# An antibody Fv against the Vibrio head-tail connector protein

The target is the head-tail connector protein from Vibrio: MIELSEIKLQCRIEIEDTYEDRYLEMLLKAAQSYIDTFLNQKVRWDGSTGDIPLYHDIKLAVLMLIGHWYENREATTAINLKEVPLATNCLLEQYRVIQTGYLRDSV

The starting Fv, numbered sequentially along each chain: VH: EVQLVESGGGLVQPGGSLRLSCAASGFTIRRSAIHWVRQAPGKGLEWVGWIIVHIGFIDYADSVKGRFTISADTSKNTAYLQMNSLRAEDTAVYYCARMDSGDDYWGQGTLVTVSS VL: DIQMTQSPSSLSASVGDRVTITCRASQDINYDLAWYQQKPGKAPKLLIYSASYLESGVPSRFSGSGSGTDFTLTISSLQPEDFATYYCQQEDETPYTFGQGTKVEIK

Predicted structure:
């Protein structure tokens, strides 16, 4: 599972500072949804429901994505989900399911 | 002062459409997540959906998915709920709320009545 | 969808009473639970977020506890302004479902 303390470390927020906890959790849910959609399968985020485990590189991708969104929250330029950092997608590509449901030989 | 003001409610026939507005003041909507929550007369609260405005992330409750669309216009500091294919069970007071800080803010609500 | 079940559905109490309201989730939602107060004709007001953190401006007689599937809202000494309906809401996964509500009435 991904702890709020890990997200705070990524965003350089003191663990005792709870002012943005709800916002950070909303970013986490958005990142999980993005990744499930990108992979075309469901990750087991913090329960037993899902197709694959929360692998370490998926967890890293989540933290990078949240850090990116949090850093750009105050920017004057709008961002969207299509402007995800390249490194994030590289981490995720190996878990991507193609329409037939076969991962490794269908990529 | 932080305020959220819903508008656009009213009486509409089944199958009709209506657009609700959530005008924000005292903060910039681009830096917020905006939720829509509804309450049928005499009933409890039901989450409708949300938008994290600056990243454009949007999600909906299953009961409205495909019929309702959430959007935001940062130049007007306003979020919208476009409701299509309305049904009698969509009759409710609709609230918009900012739920992304230590201070929670809700609008006063706007009534939507779907009736023949 | 995650089902949220509140208990009791209603209760009668006197000023000064200790009031306890419970909320049960149909699956583990970690600490992702909020408590709201609603008075007739008014919008809901957040009391507690992340199961136990008091929202700014909420009196300290309100407290929240619990994790996983079982959560409790406690009002240590009921005041006249506390007669209202109380809702829990899970914020673990969309749709962010509410409990059915608990009405607290004057005895």
């Amino acid at each position: 599972m991904i702890e709020l303390s890990e997200i705070k470390l990524q965003c350089r927020i003191e663990i005792e500072d709870t002012y943005e906890d709800r916002y950070l959790e909303m970013l986490l849910k958005a990142a999980q949804s993005y990744i499930d959609t990108f992979l075309n399968q469901k990750v087991r985020w913090d329960g037993s429901t899902g197709d694959i485990p929360l692998y370490h590189d998926i967890k890293l991708a989540v933290l990078m994505l949240i850090g990116h969104w949090y850093e750009n929250r105050e920017a004057t330029t709008a961002i969207n989900l299509k402007e995800v950092p390249l490194a994030t997608n590289c981490l995720l590509e190996q878990y991507r399911v193609i329409q037939t449901g076969y991962l490794r030989d269908s990529v | 002062e932080v305020q959220l003001v819903e508008s656009g409610g009213g009486l509409v026939q089944p199958g009709g459409s209506l657009r609700l507005s959530c005008a924000a003041s005292g903060f910039t909507i681009r830096r917020s997540a905006i939720h829509w929550v509804r309450q049928a007369p005499g009933k409890g609260l039901e989450w409708v959906g949300w938008i994290i405005v600056h990243i454009g992330f949007i999600d909906y409750a299953d009961s409205v998915k495909g019929r309702f669309t959430i959007s935001a216009d940062t130049s007007k500091n306003t979020a919208y709920l476009q409701m299509n294919s309305l049904r009698a069970e969509d009759t409710a007071v609709y609230y918009c709320a900012r739920m992304d800080s230590g201070d929670d803010y809700w609008g006063q609500g706007t009534l939507v009545t779907v009736s023949s | 969808d995650i089902q949220m079940t509140q208990s009791p559905s209603s209760l009668s109490a006197s000023v000064g009473d200790r009031v306890t309201i419970t909320c049960r989730a149909s699956q583990d939602i970690n600490y992702d639970l909020a408590w709201y107060q609603q008075k007739p004709g008014k919008a809901p007001k957040l009391l507690i977020y992340s199961a136990s953190y008091l929202e700014s401006g909420v009196p300290s007689r309100f407290s929240g506890s619990g994790s996983g599937t079982d959560f409790t809202l406690t009002i240590s000494s009921l005041q006249p302004e506390d007669f209202a309906t109380y809702y829990c809401q899970q914020e673990d996964e969309t749709p962010y479902t509410f409990g059915q509500g608990t009405k607290v009435e004057i005895k």

All structures and binding outcomes described here come from computation, and none has been measured.

## The loops facing Tyr19, Lys29 and Arg73 of the target

The first design makes two heavy-chain replacements, R30F and G102L. Arg30 only grazes the target's Ala75, while Gly102 forms a backbone-to-backbone hydrogen bond with the target's Tyr19. Predicted affinity is essentially unchanged, so the starting design stays. Phe30 rests on target Thr77 and Leu102 on Tyr19, but the backbone bond is gone, as is a salt bridge from heavy-chain Asp100 to target Arg73. New packing may roughly offset the lost polar contacts.

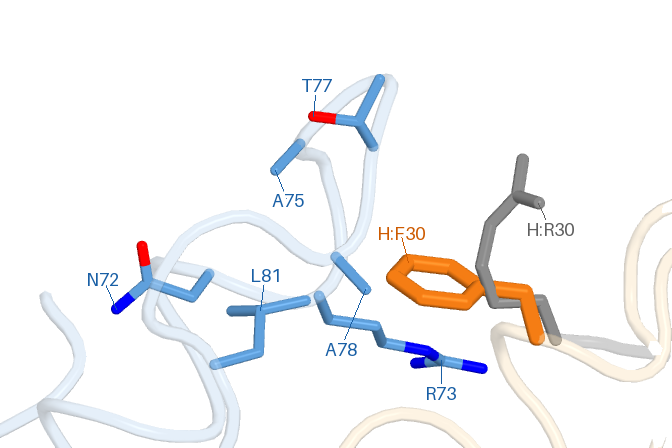
Heavy-chain R30F near target Arg73, Ala75 and Thr77, with the old side chain gray, the new one orange and the target's residues blue. Here and below, any dashes link polar atoms that lie close in one sampled model; the text goes by what most predictions agree on, which may be fewer bonds.

Next, heavy-chain I55R is paired with heavy-chain G102V. Ile55 lies against the target's Trp69 and Ile79, and Gly102 has its backbone bond to Tyr19. The pair is disfavored by the calculation and is dropped. The model cannot place this variant reliably, so its contacts are unknown. A charge in a hydrophobic spot could be responsible, as could a branched side chain where glycine allowed a flexible backbone.

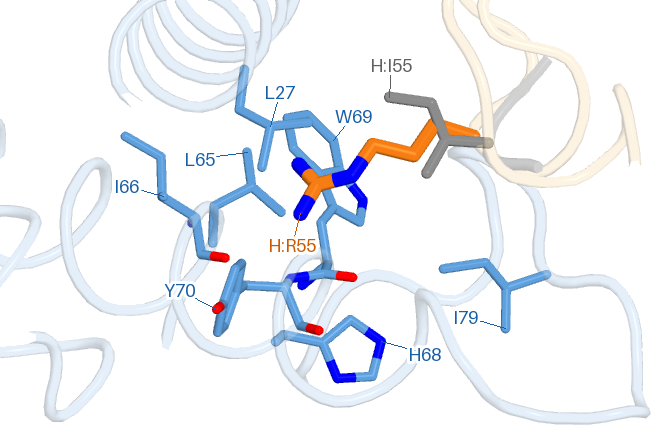
Heavy-chain I55R, laid onto the earlier design's pose, near target Leu27, Trp69 and Ile79.

Heavy-chain R31E and light-chain D92H each replace a salt-bridging residue. Arg31 pairs with target Glu74 and bonds through its backbone to Arg73. Asp92 pairs with target Lys29 but also sits near target Asp46. Predicted affinity is higher, and this becomes the best design so far. Glu31 keeps the backbone bond and lies along Arg73 and Glu74, His92 keeps a backbone bond to Lys29, and heavy-chain Trp50 now meets Lys29 too. Added packing and relief of repulsion from Asp46 may outweigh the lost bridges and the like charges of Glu31 and Glu74, though neither replacement can be credited alone.

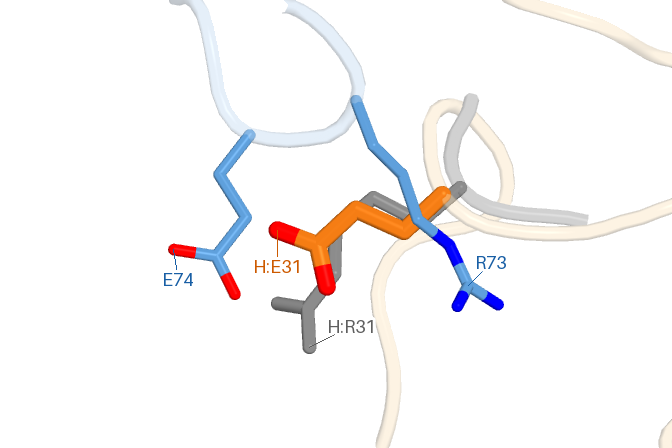
Heavy-chain R31E beside target Arg73 and Glu74.

On that background come heavy-chain E31I, W50Y and H54D. Glu31 touches the target's Arg73 and Glu74, and Trp50 covers its Met26 and Lys29. His54 hydrogen-bonds to target Tyr23 and the backbones of Trp69 and Ile79, and leans on Arg73. The combination is predicted to impair binding and is set aside. No dependable arrangement of the complex emerges. Aspartate may be too short to stand in for histidine, but any of the three changes could contribute.

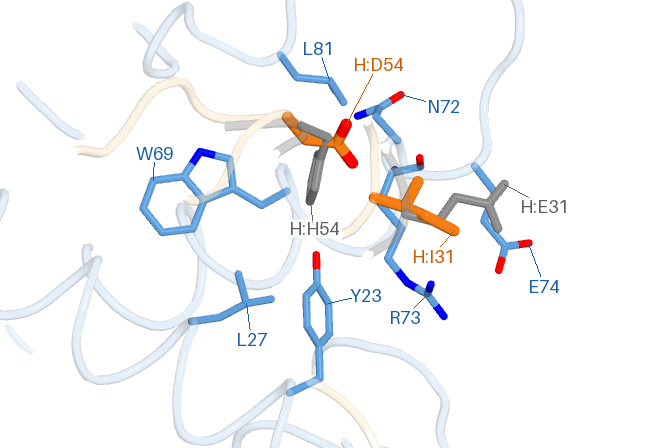
Heavy-chain H54D and E31I with target Tyr23, Trp69, Arg73 and Glu74.

## The light-chain side of the interface

Light-chain Y53K and E93D alter a tyrosine that rests on target Thr18 and a glutamate that only brushes target Lys29. The predicted effect is positive, and both are carried forward. Lys53 still touches Thr18, while Asp93 forms a salt bridge with Lys29, suggesting that the shorter acid places its charge better. Heavy-chain Asp100 also gains a backbone bond to target Tyr23, so the benefit may not be purely local.

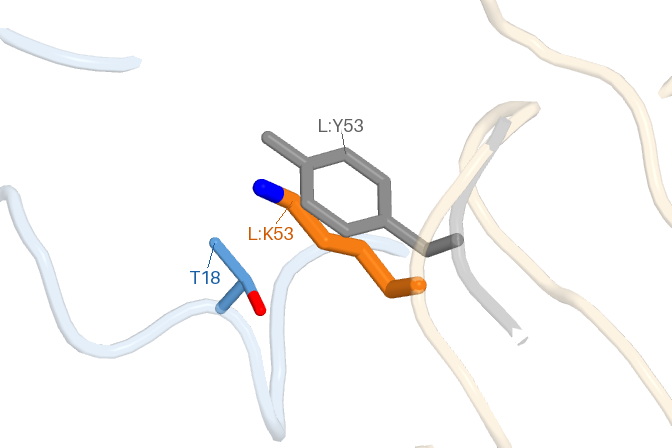
Light-chain Y53K next to target Thr18.

Light-chain Y49L is a single replacement of a framework residue that lies against target Arg22. It is favored by the calculation and joins the best design so far. Leu49 maintains the packing, and nearby light-chain Lys53 now hydrogen-bonds to target Thr18, although heavy-chain Met99 loses a backbone bond to Arg22. A smaller hydrophobic side chain apparently suffices here and may give Lys53 room to settle.

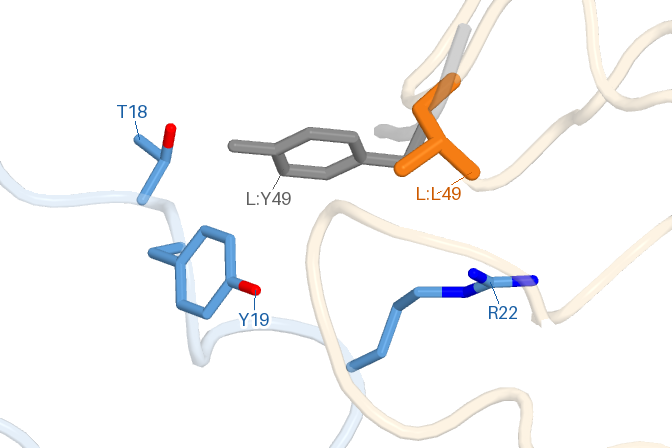
Light-chain Y49L with target Thr18, Tyr19 and Arg22.

The next design combines heavy-chain I58T with light-chain Y31Q and Y96Q. Ile58 and Tyr31 have no persistent contact with the target, and Tyr96 just reaches its Met26. Together they are predicted to improve binding, and all three are kept. None of the new side chains touches the target consistently. Heavy-chain Phe57 gains contact with target Lys29 while heavy-chain Asp100 loses it with Met26, which does not really explain the result.

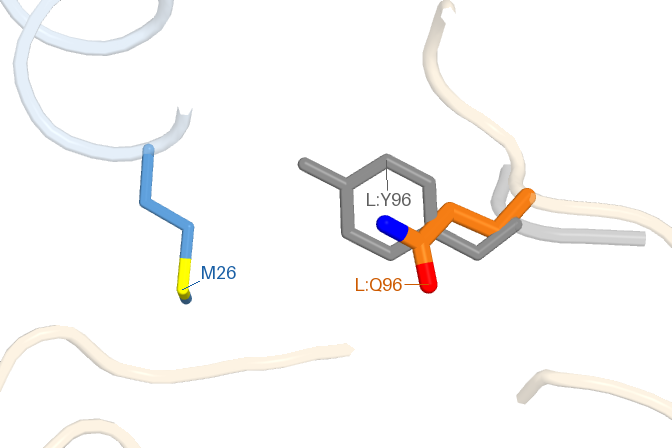
Light-chain Y96Q near target Met26.

## CDR-H2 and the target's helices

Heavy-chain F57H and M99E are tried together. Phe57 spreads across the target's helical residues Lys29, Ala30 and Ser33, whereas Met99 has only glancing contact with its Arg22 and Met26. Predicted affinity is much lower, and neither is retained. Glu99 makes a salt bridge to Arg22, but His57 covers only Ala30, and CDR-H3 loses hydrogen bonds to target Tyr19, Arg22 and Tyr23. Either the smaller, more polar ring or a disturbed CDR-H3 could cost more than the bridge returns.

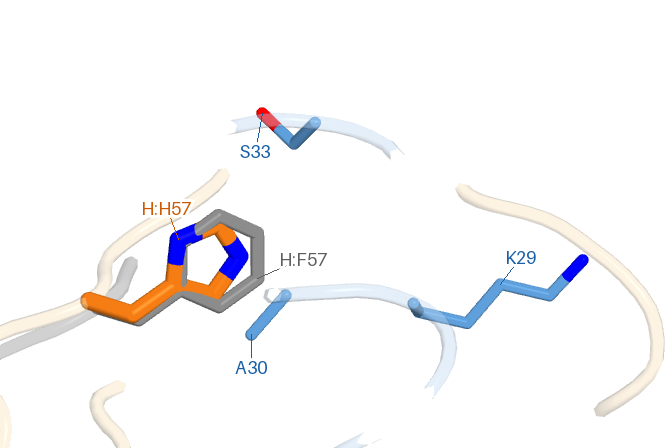
Heavy-chain F57H against target Lys29, Ala30 and Ser33.

Heavy-chain F57L then changes only the ring spanning target Lys29, Ala30 and Ser33. The calculation strongly disfavors it, so Phe57 stays. Leucine holds on to Ala30 alone, and the heavy-chain neighbors Trp50 and Ile52 lose contact with target Lys29 and Leu27, respectively. Hydrophobicity by itself seems insufficient, and the breadth of the flat phenyl ring probably matters on this helix surface.

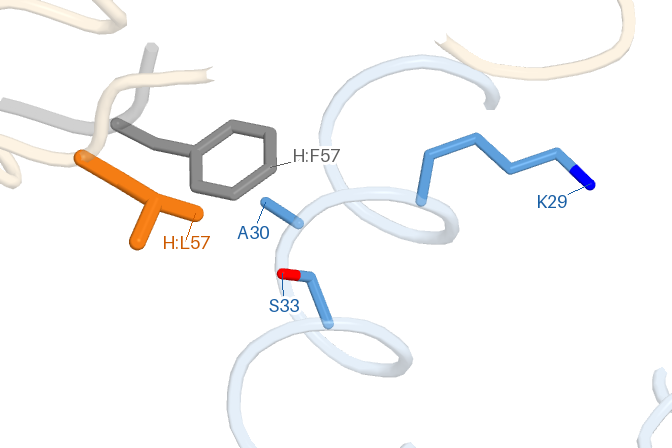
Heavy-chain F57L against target Lys29, Ala30 and Ser33.

Another design couples heavy-chain I52V with heavy-chain F57M. Ile52 sits among the target's Tyr23, Met26 and Leu27, next to the patch under Phe57. The predicted effect is strongly negative, and the pair is discarded. Val52 retains only Tyr23 and Met57 only Ala30. Thinner packing along the helix is the likely cause, although valine's share cannot be separated from methionine's.

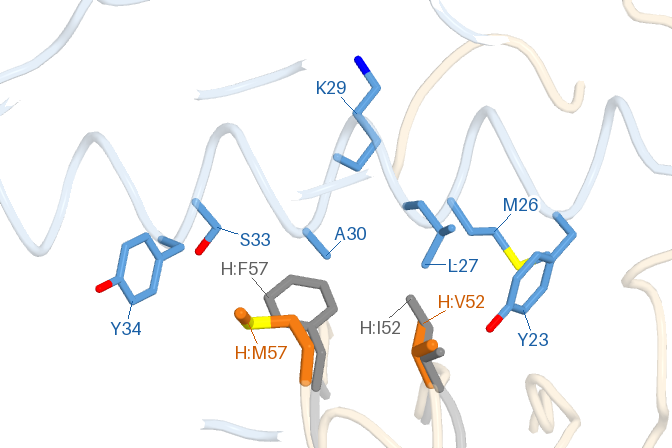
Heavy-chain F57M and I52V along target Tyr23, Met26, Leu27, Lys29, Ala30 and Ser33.

Heavy-chain F57I puts a beta-branched side chain where phenylalanine meets target Lys29, Ala30 and Ser33. Predicted affinity is lower than for the best design so far, which stands. Ile57 touches Ala30 and picks up target Trp69, which may be why it suffers less than leucine. Like the other substitutes, however, it gives up Lys29 and Ser33.

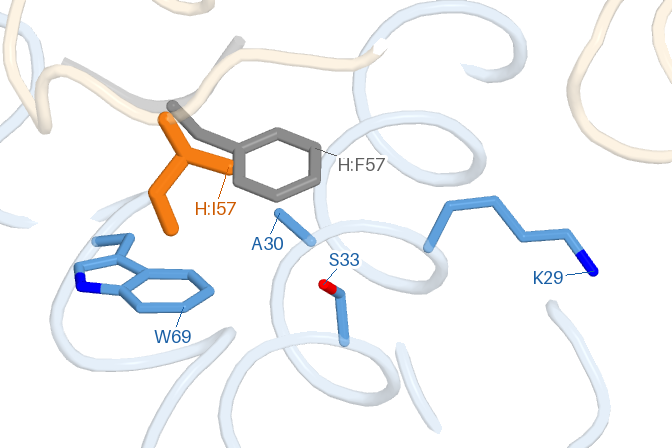
Heavy-chain F57I with target Lys29, Ala30, Ser33 and Trp69.

Heavy-chain H54F and M99Y introduce larger aromatic side chains. His54 hydrogen-bonds to target Tyr23 and the Trp69 backbone while touching Arg73, and Met99 skims target Arg22 and Met26. This design is predicted to impair binding severely and is not adopted. Phe54 lies against Trp69 and Arg73 but has no ring nitrogens for hydrogen bonding. Tyr99 engages Arg22, yet Arg73 loses its bonds to heavy-chain Glu31 and Asp100. Loss of this polar network is a plausible cause, though Tyr99 may also contribute.

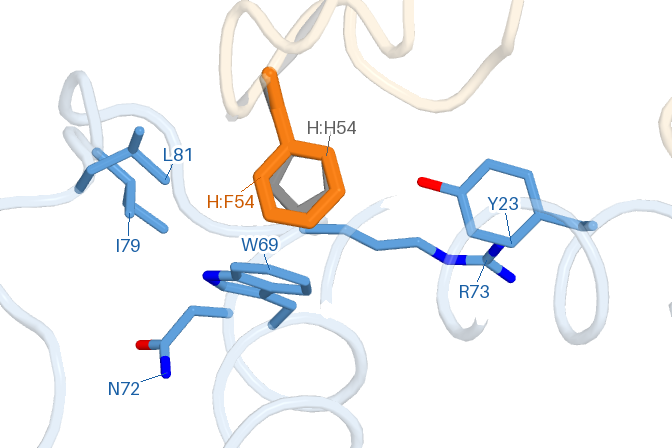
Heavy-chain H54F among target Tyr23, Trp69 and Arg73.

Heavy-chain I55V trims one carbon from a side chain resting on target Trp69. The calculation is indifferent, and Ile55 remains. Valine makes the same contact, so the extra carbon appears to add little.

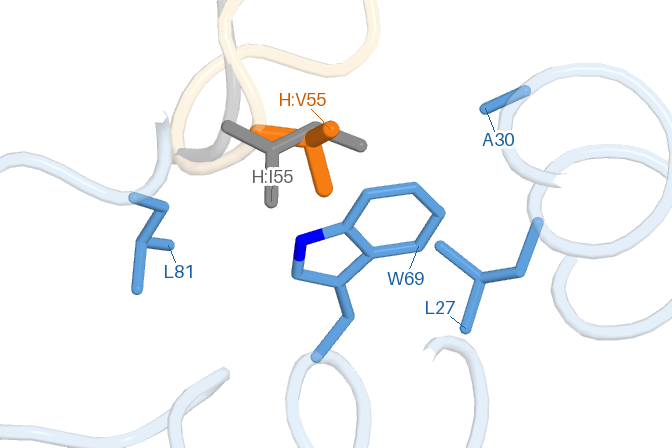
Heavy-chain I55V near target Leu27, Ala30, Trp69 and Leu81.

## CDR-H1, CDR-H3 and CDR-L3

Heavy-chain E31D and S101A each shorten a side chain. Glu31 runs along the target's Arg73 and Glu74, while Ser101 touches its Tyr19 and bonds through the backbone to its Arg22. Predicted affinity is far lower, and both replacements are dropped. Asp31 keeps the backbone bond to Arg73 but loses the packing, and Ala101 keeps Tyr19 but loses the bond to Arg22. Since charge is unchanged, reach at position 31 or the conformation of CDR-H3 probably accounts for the difference.

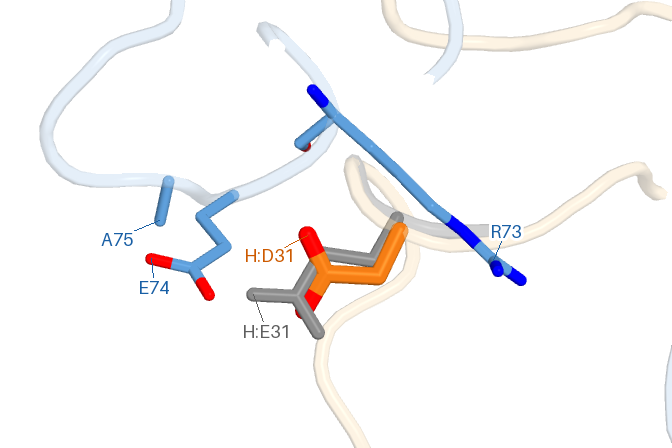
Heavy-chain E31D beside target Arg73, Glu74 and Ala75.

Heavy-chain G102S is combined with light-chain H92Y and D93E. Gly102 bonds to the backbone of target Tyr19, His92 is in marginal contact with target Lys29, and Asp93 forms a salt bridge with that lysine. The predicted effect is neutral, leaving the best design so far in place. Ser102 preserves the backbone bond and adds packing against Tyr19, and Tyr92 makes a backbone bond to Lys29, but Glu93 loses the salt bridge. These gains and the loss may cancel.

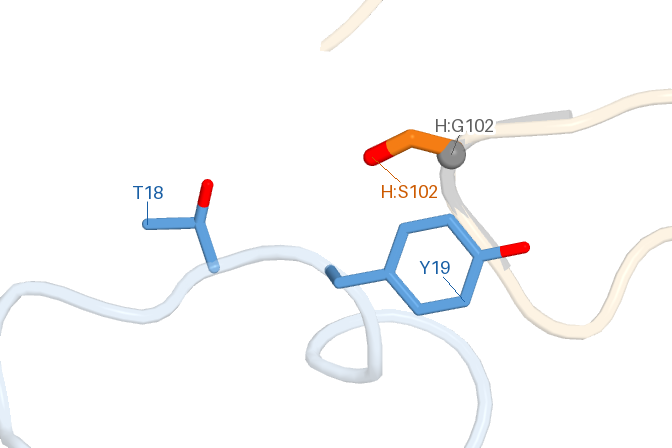
Heavy-chain G102S next to target Thr18 and Tyr19.

## The interface as a whole

The best design overall carries heavy-chain R31E and I58T with light-chain Y31Q, Y49L, Y53K, D92H, E93D and Y96Q. Its predicted affinity is far higher than that of the start, and its interface is modelled with confidence.

Its sequence: VH: EVQLVESGGGLVQPGGSLRLSCAASGFTIRESAIHWVRQAPGKGLEWVGWIIVHIGFTDYADSVKGRFTISADTSKNTAYLQMNSLRAEDTAVYYCARMDSGDDYWGQGTLVTVSS VL: DIQMTQSPSSLSASVGDRVTITCRASQDINQDLAWYQQKPGKAPKLLILSASKLESGVPSRFSGSGSGTDFTLTISSLQPEDFATYYCQQEHDTPQTFGQGTKVEIK

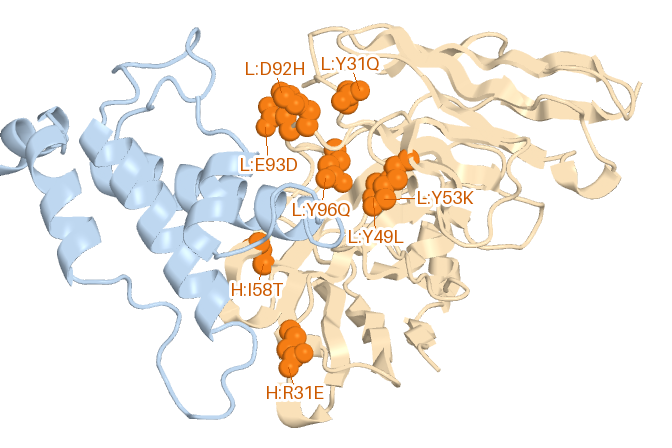
The whole final complex, with the target pale blue, the binder pale orange and the side chains that differ from the start as orange spheres.

The predictions favor broad hydrophobic coverage of the target helix from Tyr23 to Ser33, supplied by heavy-chain Trp50, Ile52 and Phe57. The evidence is clearest for phenylalanine at 57, where leucine and isoleucine are each disfavored on their own. At heavy-chain 55, either isoleucine or valine suits target Trp69.

Around that core, they favor well-placed polar groups. Heavy-chain His54 bonds to target Tyr23 and Trp69, heavy-chain Glu31 and Asp100 hold target Arg73, and the CDR-H3 backbone follows target Tyr19, Arg22 and Tyr23. Arg22 is met by two acids, heavy-chain Asp104 and light-chain Glu91, with leucine preferred over tyrosine at light-chain 49. Light-chain Lys53 reaches target Thr18, and at light-chain 93 aspartate bridges to target Lys29 where glutamate does not.

Above all, the predictions argue against shrinking heavy-chain Phe57. Less certainly, because the changes came in combination, they discourage replacing His54, charging position 55, putting glutamate or tyrosine at 99, or shortening Glu31, Ile52 or Ser101, all in the heavy chain.